Designing a minibinder against a WbqC-like protein

The target is a WbqC-like protein from Pseudomonadaceae.

Target sequence: MTRTIAMMQPYLFPYLGYFQLIATADVFVLGDDLQYIRAGWVNRNRILCEGQPRLMTFAVKKDRFELPIMQRQLADSFFENDAPRLVNLLVHSYRKAPYFSEVMPLLERLIRFPQHNLALYAENALREICAYLQISTPILRGSNLTLSACTDKQERVINIAHTFSAGTFLNPIGGLELYDRERFARNGLQLRFFTMNPISYAQLKHEFVPNLSIIDVLMFNSVEQVQALLGNFSVSEGGAANDPCMDADIVPFSSQLAGE

Starting binder sequence: MSEKIRKEVKKLFRELLPDGEVDDQGLVELVMQLRAQLREQGFTSVEIDRAISEVDFDDDSSGRDAEELRNAFRALKDVIYDLKR

The predicted pose of the binder on its target:
């Protein structure tokens, strides 16, 4: 078996598939050096509120659009104004969930983590959730990697893969159009595509609402149940995908995330 | 099953740990090798993750070699879980 590398932008409280991707990779690279996309999913996701999906957004300080995520900041008043509001929102949304008493202290600690740097703030949350789920995949910060100069995005992925002697690059299926399989093969790298399988679990007393943040998954499932769900995905060589990937994003498909 | 994989984690770690000092990059390589060899033996990702989290070598009270293994495995866990951030 060859080593598998996966890479994604650091997202705050992403969907289950993000953690499935981390758990199945041999090494996972956080793309903190990638451009922040304002309408993307770095700083927002959906939670369950009164039986409906509701957008939960972490306020990011206005700055130049071309800056990488690692040079972006949470809003200056985030911890005074937004953090208490977000905590209160989660309490109202999830206080009746079966795992609220176990999960809410973790979430509050993560939301109140005193780091204004957006990438480091998101990285802390991702790592703490991985630790909560006992995921042992090494997670590496992309900006810490020493890489040869790159001419394009595919060359960057290939160079990172070679740094780890990886034979497989695993990317969400929504990235199918971003990568040339033949180019990867010429560089000794098999391109594979990840798709989260449809899942359902008991949410409160209403019709199941899919495609929510990991927060919802943690609130309604034990650690053991979530660990079982981490294996519930499909891998392909590409071709006709039945379901577009919602988080294919070394280069964001903001239109794919709109189904959000 | 949990005791079997924990014994195997300890065995493989002893075999894979290089002589001399190991930096963070070497520990990342060691994690990748350890997890890959456990998968080759048929352990699931969940079993592997849990076993790495649970092992600590604290039960190994023999000599300086035991202390060195304990410290090295703690360093490996620090790389995985970023406990020194």
């Amino acid at each position: 078996m060859t080593r598998t590398i996966a890479m994604m932008q650091p997202y705050l409280f992403p969907y289950l598939g993000y953690f499935q991707l981390i758990a199945t990779a041999d090494v996972f690279v956080l793309g903190d050096d990638l451009q922040y996309i304002r309408a993307g999913w770095v700083n927002r996701n959906r939670i369950l509120c009164e039986g409906q999906p509701r957008l939960m957004t972490f306020a990011v300080k206005k700055d130049r659009f071309e800056l990488p995520i690692m040079q972006r900041q949470l809003a200056d008043s985030f911890f005074e104004n937004d953090a208490p509001r977000l905590v209160n929102l989660l309490v109202h949304s999830y206080r009746k969930a079966p795992y609220f008493s176990e999960v809410m202290p973790l979430l509050e600690r993560l939301i109140r983590f005193p780091q204004h740097n957006l990438a480091l703030y998101a990285e802390n949350a991702l790592r703490e959730i991985c630790a909560y789920l006992q995921i042992s995949t090494p997670i590496l910060r992309g900006s810490n990697l020493t890489l040869s100069a790159c001419t394009d995005k595919q060359e960057r992925v290939i160079n990172i893969a070679h740094t780890f002697s990886a034979g497989t690059f695993l990317n969400p299926i929504g990235g199918l159009e971003l990568y040339d399989r033949e180019r990867f093969a010429r560089n000794g790298l098999q391109l594979r595509f990840f798709t989260m399988n449809p899942i359902s679990y008991a949410q409160l007393k209403h019709e199941f609402v899919p495609n929510l943040s990991i927060i919802d998954v943690l609130m309604f499932n034990s650690v053991e149940q979530v660990q079982a769900l981490l294996g519930n995905f499909s891998v392909s060589e590409g071709g006709a995908a039945n379901d577009p990937c919602m988080d294919a994003d070394i280069v964001p498909f903001s239109s794919q995330l709109a189904g959000e | 099953m949990s005791e079997k994989i924990r014994k195997e984690v300890k065995k493989l770690f002893r075999e894979l740990l290089p002589d001399g000092e190991v930096d963070d990059q070497g520990l990342v390589e060691l994690v990748m090798q350890l997890r890959a060899q456990l998968r080759e033996q048929g352990f699931t990702s969940v079993e592997i993750d849990r076993a790495i989290s649970e092992v600590d070598f604290d039960d190994d009270s023999s000599g300086r070699d035991a202390e060195e293994l304990r410290n090295a495995f703690r360093a490996l866990k620090d790389v995985i879980y970023d406990l020194k951030r």

All structures and binding outcomes here are computed predictions, not measurements.

Q: Are D49E, D82P and R85M together tolerated without loss of affinity?

A: No, predicted affinity falls sharply. In the starting binder, Asp49 on helix 3 rests against the target's Gln134 and Ile135 and hydrogen-bonds to the backbone and side chain of its Ser136. In the binder's tail, Asp82 forms a salt bridge with target Arg127, while Arg85 lies near that same positive charge. The variant cannot be placed reliably on the target, and no one substitution can be blamed.

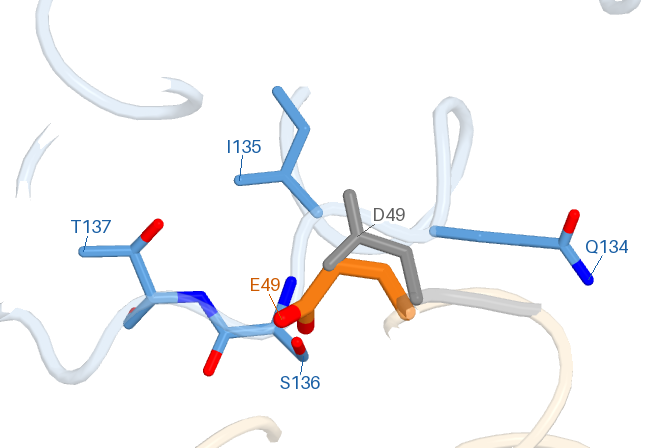
D49E laid onto the earlier pose, with the old side chain gray, the new one orange, and target Gln134, Ile135, Ser136 and Thr137 blue. Here and below, any dashes link polar atoms that lie close in one sampled model; the description keeps to bonds found in a majority of the models.

Q: True or false: with R35K, the binder no longer binds as well as the starting design.

A: False; it is predicted to bind better, and R35K is kept. Arg35, on binder helix 2, hydrogen-bonds to the target's Ser136 and Thr137 and to the backbone of its Ala23 and Ala25. Lysine retains the positive charge but only the Ser136 bond, so the contacts do not explain the gain.

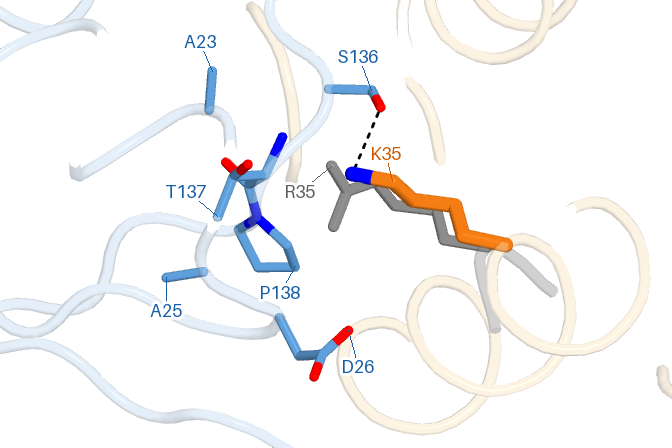
R35K beside target Ala23, Ala25, Asp26, Ser136 and Thr137.

Q: Would S53L tighten or loosen the grip on the target?

A: Loosen it, the prediction says, so serine stays. Ser53, on binder helix 3, both touches and hydrogen-bonds to target Gln134. Leucine still touches it but has no hydroxyl to offer the amide, which may account for the loss.

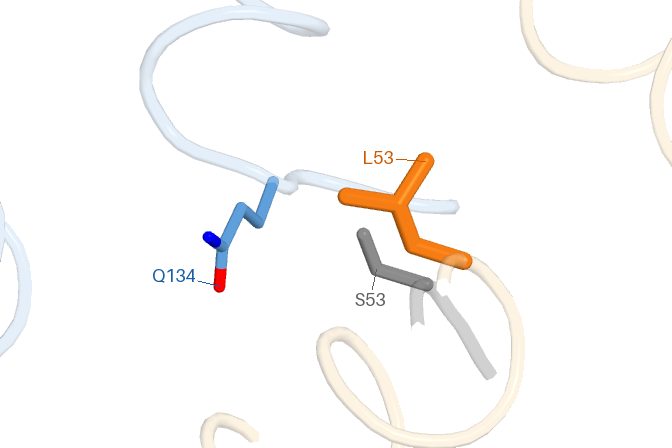
S53L beside target Gln134.

Q: What does D49V do to complex formation?

A: Complex formation is predicted to be strongly disfavored, and no dependable bound arrangement emerges. Valine's branched hydrocarbon side chain cannot reproduce the hydrogen bonds from binder Asp49 to target Ser136, which suggests that filling the space here is not enough.

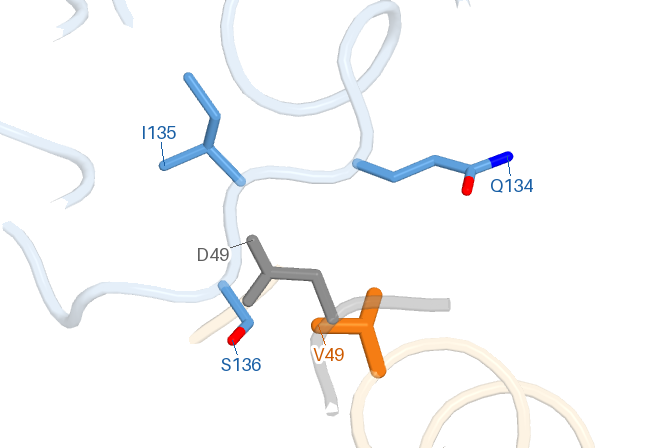
D49V with target Gln134, Ile135 and Ser136.

Q: Would swapping the best design so far for the K35E variant improve our hit?

A: No, it is a large predicted setback. Binder Lys35 donates a hydrogen bond to target Ser136, whereas the glutamate variant finds no convincing position on the target. A plausible reason is that a negative charge suits neither the target's nearby Asp26 nor its backbone carbonyls.

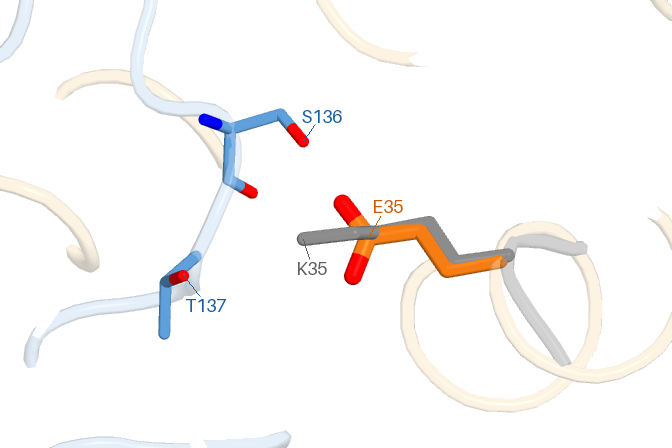
K35E laid onto the earlier pose, with target Ser136 and Thr137.

Q: Where does the R50I variant land relative to the best design so far?

A: Far below it in predicted binding. Arg50 reaches from binder helix 3 to hydrogen-bond with target Gln227. Isoleucine is shorter and nonpolar, and with it the binder's placement becomes uncertain. The arginine's reach or polar tip probably matters in this design.

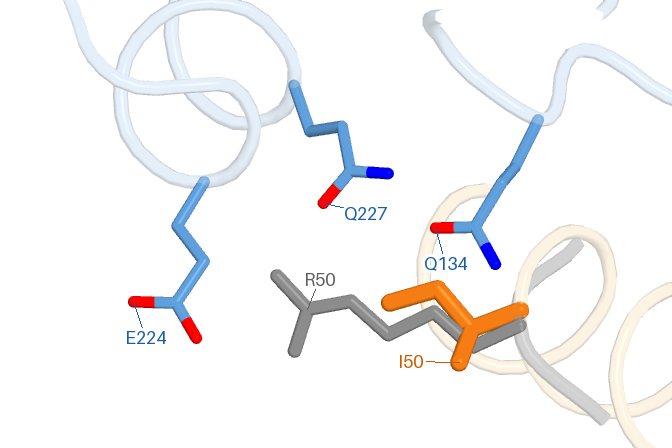
R50I with target Gln134, Glu224 and Gln227.

Q: Can the binder take I52M, Y81D and L83R without losing affinity?

A: No, affinity is predicted to drop. On binder helix 3, Met52 leans on target Ser136 as isoleucine does. On helix 4, Tyr81 lies against target Ala131 and Gln134, while Asp81 instead forms a salt bridge with target Arg127. In the tail, Leu83 only grazes the target, but Arg83 bonds to target Asn124 and pairs with Glu128, close to the like charge of Arg127.

Elsewhere, binder Gln25 and Ile80 gain hydrogen bonds and Ser53 loses one. The three substitutions cannot be judged separately, but added polar contacts evidently do not guarantee a better design.

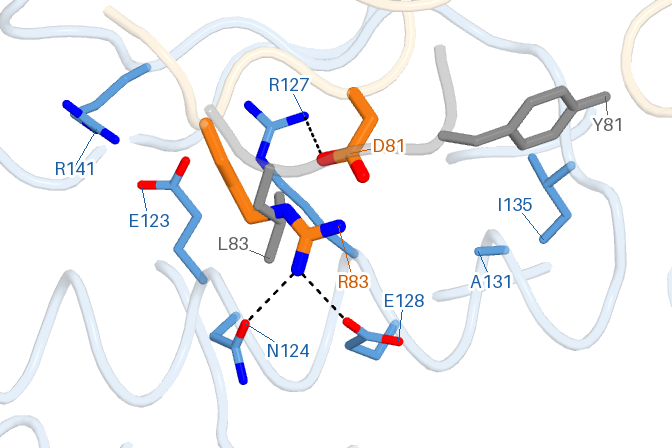
L83R and Y81D with target Asn124, Arg127, Glu128 and Ala131.

Q: True or false: with D49R, the binder falls short of the best design so far.

A: True, it is predicted to bind far less well. Binder Asp49 fits closely against target Gln134, Ile135 and Ser136, while arginine yields no trustworthy complex. The much longer, oppositely charged side chain probably cannot make the same close bonds to Ser136.

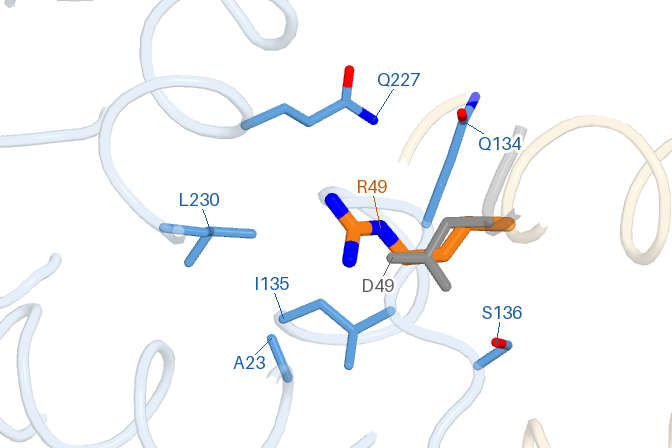
D49R with target Ala23, Gln134, Ile135, Ser136, Gln227 and Leu230.

Q: Would D49Q tighten or loosen the binder's hold?

A: Loosen it greatly, by prediction, leaving the bound position unresolved. Glutamine can form hydrogen bonds, but it is neutral and one carbon longer than binder Asp49. Either difference could upset the pairing with target Ser136.

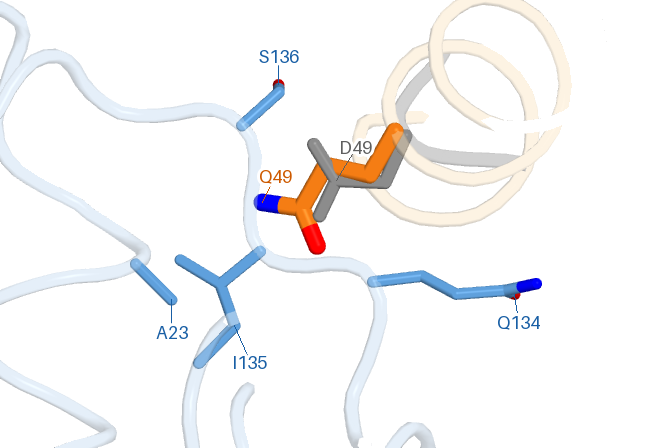
D49Q with target Ala23, Gln134, Ile135 and Ser136.

Q: How does D82G affect complex formation?

A: Complex formation is predicted to be favored, and D82G joins R35K. In the best design so far, the binder's tail residue Asp82 no longer has a steady target contact, and glycine merely brushes target Arg127. Removing a charge or freeing the backbone at the end of helix 4 may help, but the contacts do not settle it.

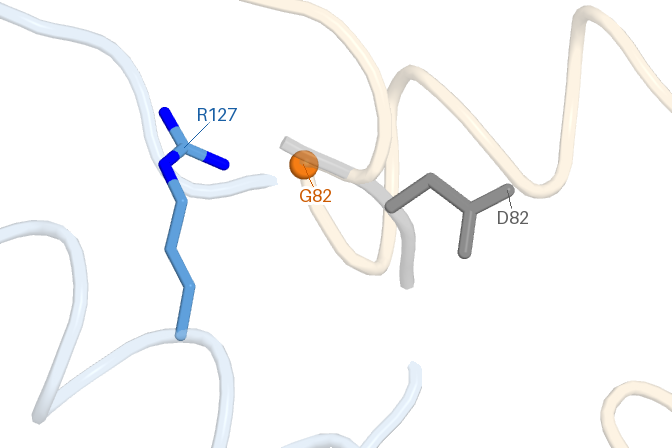
D82G near target Arg127.

Q: Would moving to the D49N variant improve our hit?

A: No, the prediction is a major setback, so Asp49 stays. Binder Asn49 still touches target Ile135 and hydrogen-bonds to Ser136, but it gives up the contact with Gln134 and trades the bond to the Ser136 backbone for one to the backbone of target Ala23. Binder Tyr81 also gains contact with target Ile135. The lost charge or backbone bond may matter, though these shifts hardly explain so large a drop.

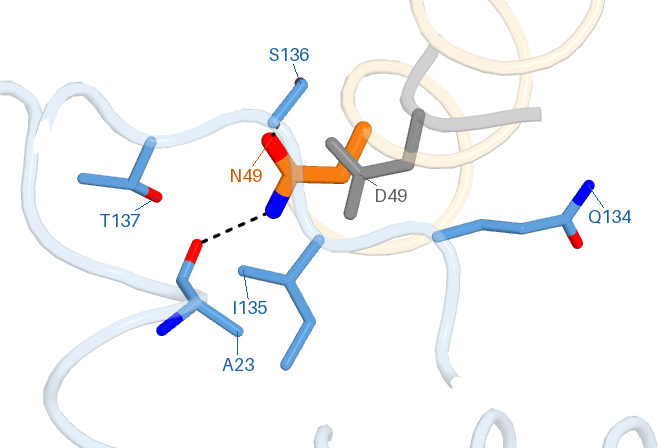
D49N with target Ala23, Gln134, Ile135 and Ser136.

Q: Where does V79D place the binder relative to the best design so far?

A: Far below it in modelled binding, with no credible docked structure. Val79, on binder helix 4, makes only glancing contact with target Arg127, so lost contacts explain little. Aspartate may instead disturb the helix or its packing within the binder.

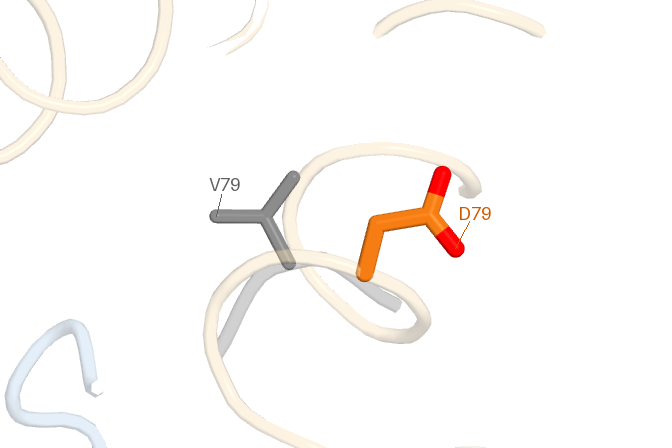
V79D on the binder, with no target residue close enough to be drawn.

Q: Is I52L tolerated with affinity intact?

A: No, computed affinity declines. Either side chain on binder helix 3 rests on target Ser136, but the surroundings change. Binder Asp49 loses its contact with target Ile135 and its bond to the Ser136 backbone, and binder Ser53 loses its bond to target Gln134, although binder Val28 gains contact with target Val27. Isoleucine's shape may help seat its neighbors against this target loop.

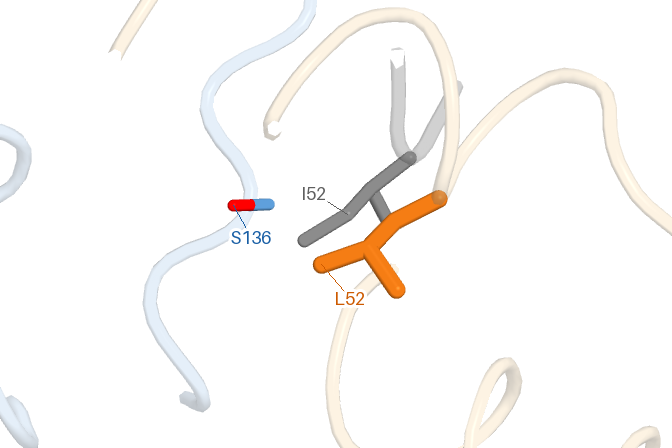
I52L beside target Ser136.

Q: True or false: with K35R, the binder no longer binds as well as the best design so far.

A: False; predicted binding improves, and Arg35 is carried forward with Gly82. Where binder Lys35 bonds only to target Ser136, arginine's broad guanidinium group also bonds to target Thr137 and the backbone of Ala23 and Ala25. That network could explain the gain, except that lysine was preferred earlier. The two comparisons differ only by D82G, so the preference seems to depend on the rest of the binder.

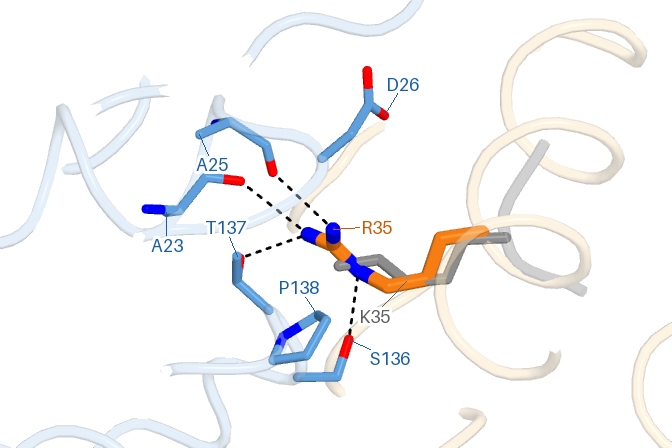
K35R with target Ala23, Ala25, Asp26, Ser136 and Thr137.

Q: Would D23S, A36V and D49N together tighten or loosen the grip?

A: Tighten it, according to the prediction, and all three are kept. Binder loop position 23 has no lasting target contact either way. On helix 2, Val36 reaches target Met1 and Arg3, which the smaller alanine does not. Binder Asn49 loses aspartate's contact with target Gln134, but this time keeps both bonds to Ser136 while adding one to the backbone of target Ala23.

Binder Arg35 gains a salt bridge with target Asp26 but stops packing against Ser136, and binder Arg39 meets target Met1. Binder Arg50 and Ser53 lose their hydrogen bonds. No single substitution earns the credit, but one that fared badly alone can clearly belong to a better design in a new setting.

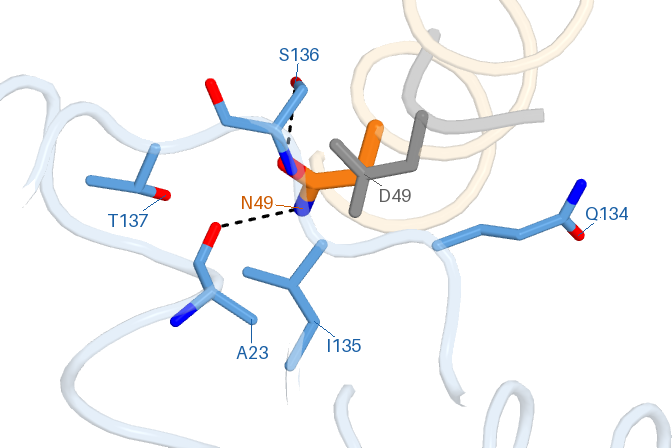
D49N with target Ala23, Ile135, Ser136 and Thr137.

Q: What do E21P, S45A and S53A together do to complex formation?

A: Complex formation is predicted to be disfavored, so none is kept. Binder loop position 21 has no stable target contact before or after. On helix 3, position 45 still skims target Ala23 and Thr24, and position 53 still lies against target Gln134. These unchanged contacts leave the loss unexplained.

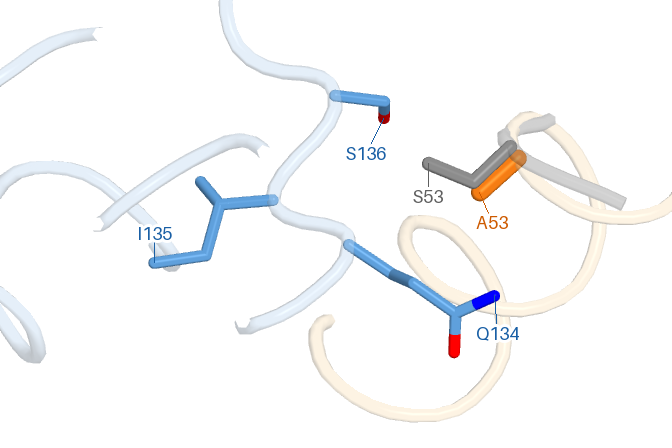
S53A with target Gln134, Ile135 and Ser136.

Q: Would swapping the best design so far for the L16M variant improve our hit?

A: No, it is predicted to be a lateral change, and Leu16 stays. Neither side chain on binder helix 1 steadily engages the target, and one medium-sized hydrophobic residue probably serves about as well as the other.

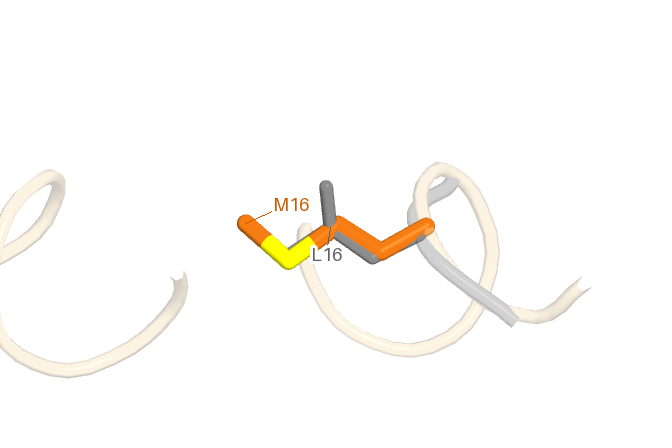
L16M on the binder, with no target residue near enough to be drawn.

The best design overall carries D23S, A36V, D49N and D82G, and is predicted to bind far better than the start.

Final binder sequence: MSEKIRKEVKKLFRELLPDGEVSDQGLVELVMQLRVQLREQGFTSVEINRAISEVDFDDDSSGRDAEELRNAFRALKDVIYGLKR

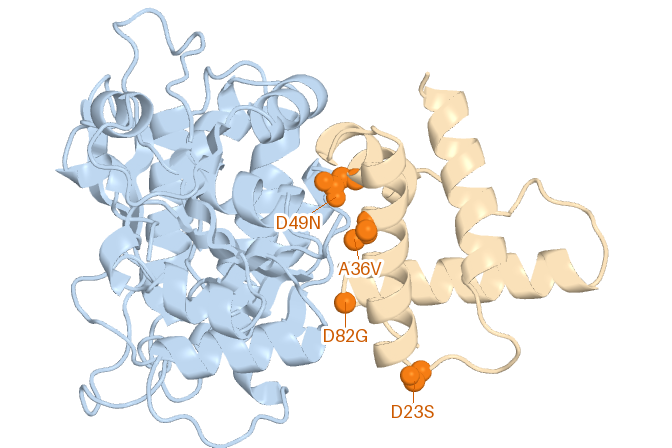
The whole final complex, with the target pale blue, the binder pale orange and side chains that differ from the start as orange spheres.

The predictions favor a binder that surrounds the target's loop from Gln134 to Pro138, especially Ser136. Binder position 35 needs a positive hydrogen-bond donor, with arginine preferred in the final setting, where it links that loop to target Ala23, Ala25 and Asp26. Binder position 49 needs a short polar side chain that bonds to both the backbone and side chain of target Ser136: aspartate, or asparagine in the company of binder Ser23, Arg35 and Val36.

Around this polar center, the favored design supplies hydrophobic packing. Binder Val28 and Val31 cover target Pro138, Met32 and Val36 meet target Arg3 and its neighbors, Ile52 and Ile80 rest on target Ser136, and Tyr81 lies on target Ala131 and Ile135. Binder Glu29 and Arg39 complement the charges of target Arg3 and Asp26, and glycine is favored at binder position 82.

On the binder, the predictions argue against glutamate at 35, longer or nonpolar side chains at 49, isoleucine in place of Arg50, leucine at 52 or 53, and aspartate at 79. They also favor retesting a substitution once other positions have changed, because its outcome can reverse.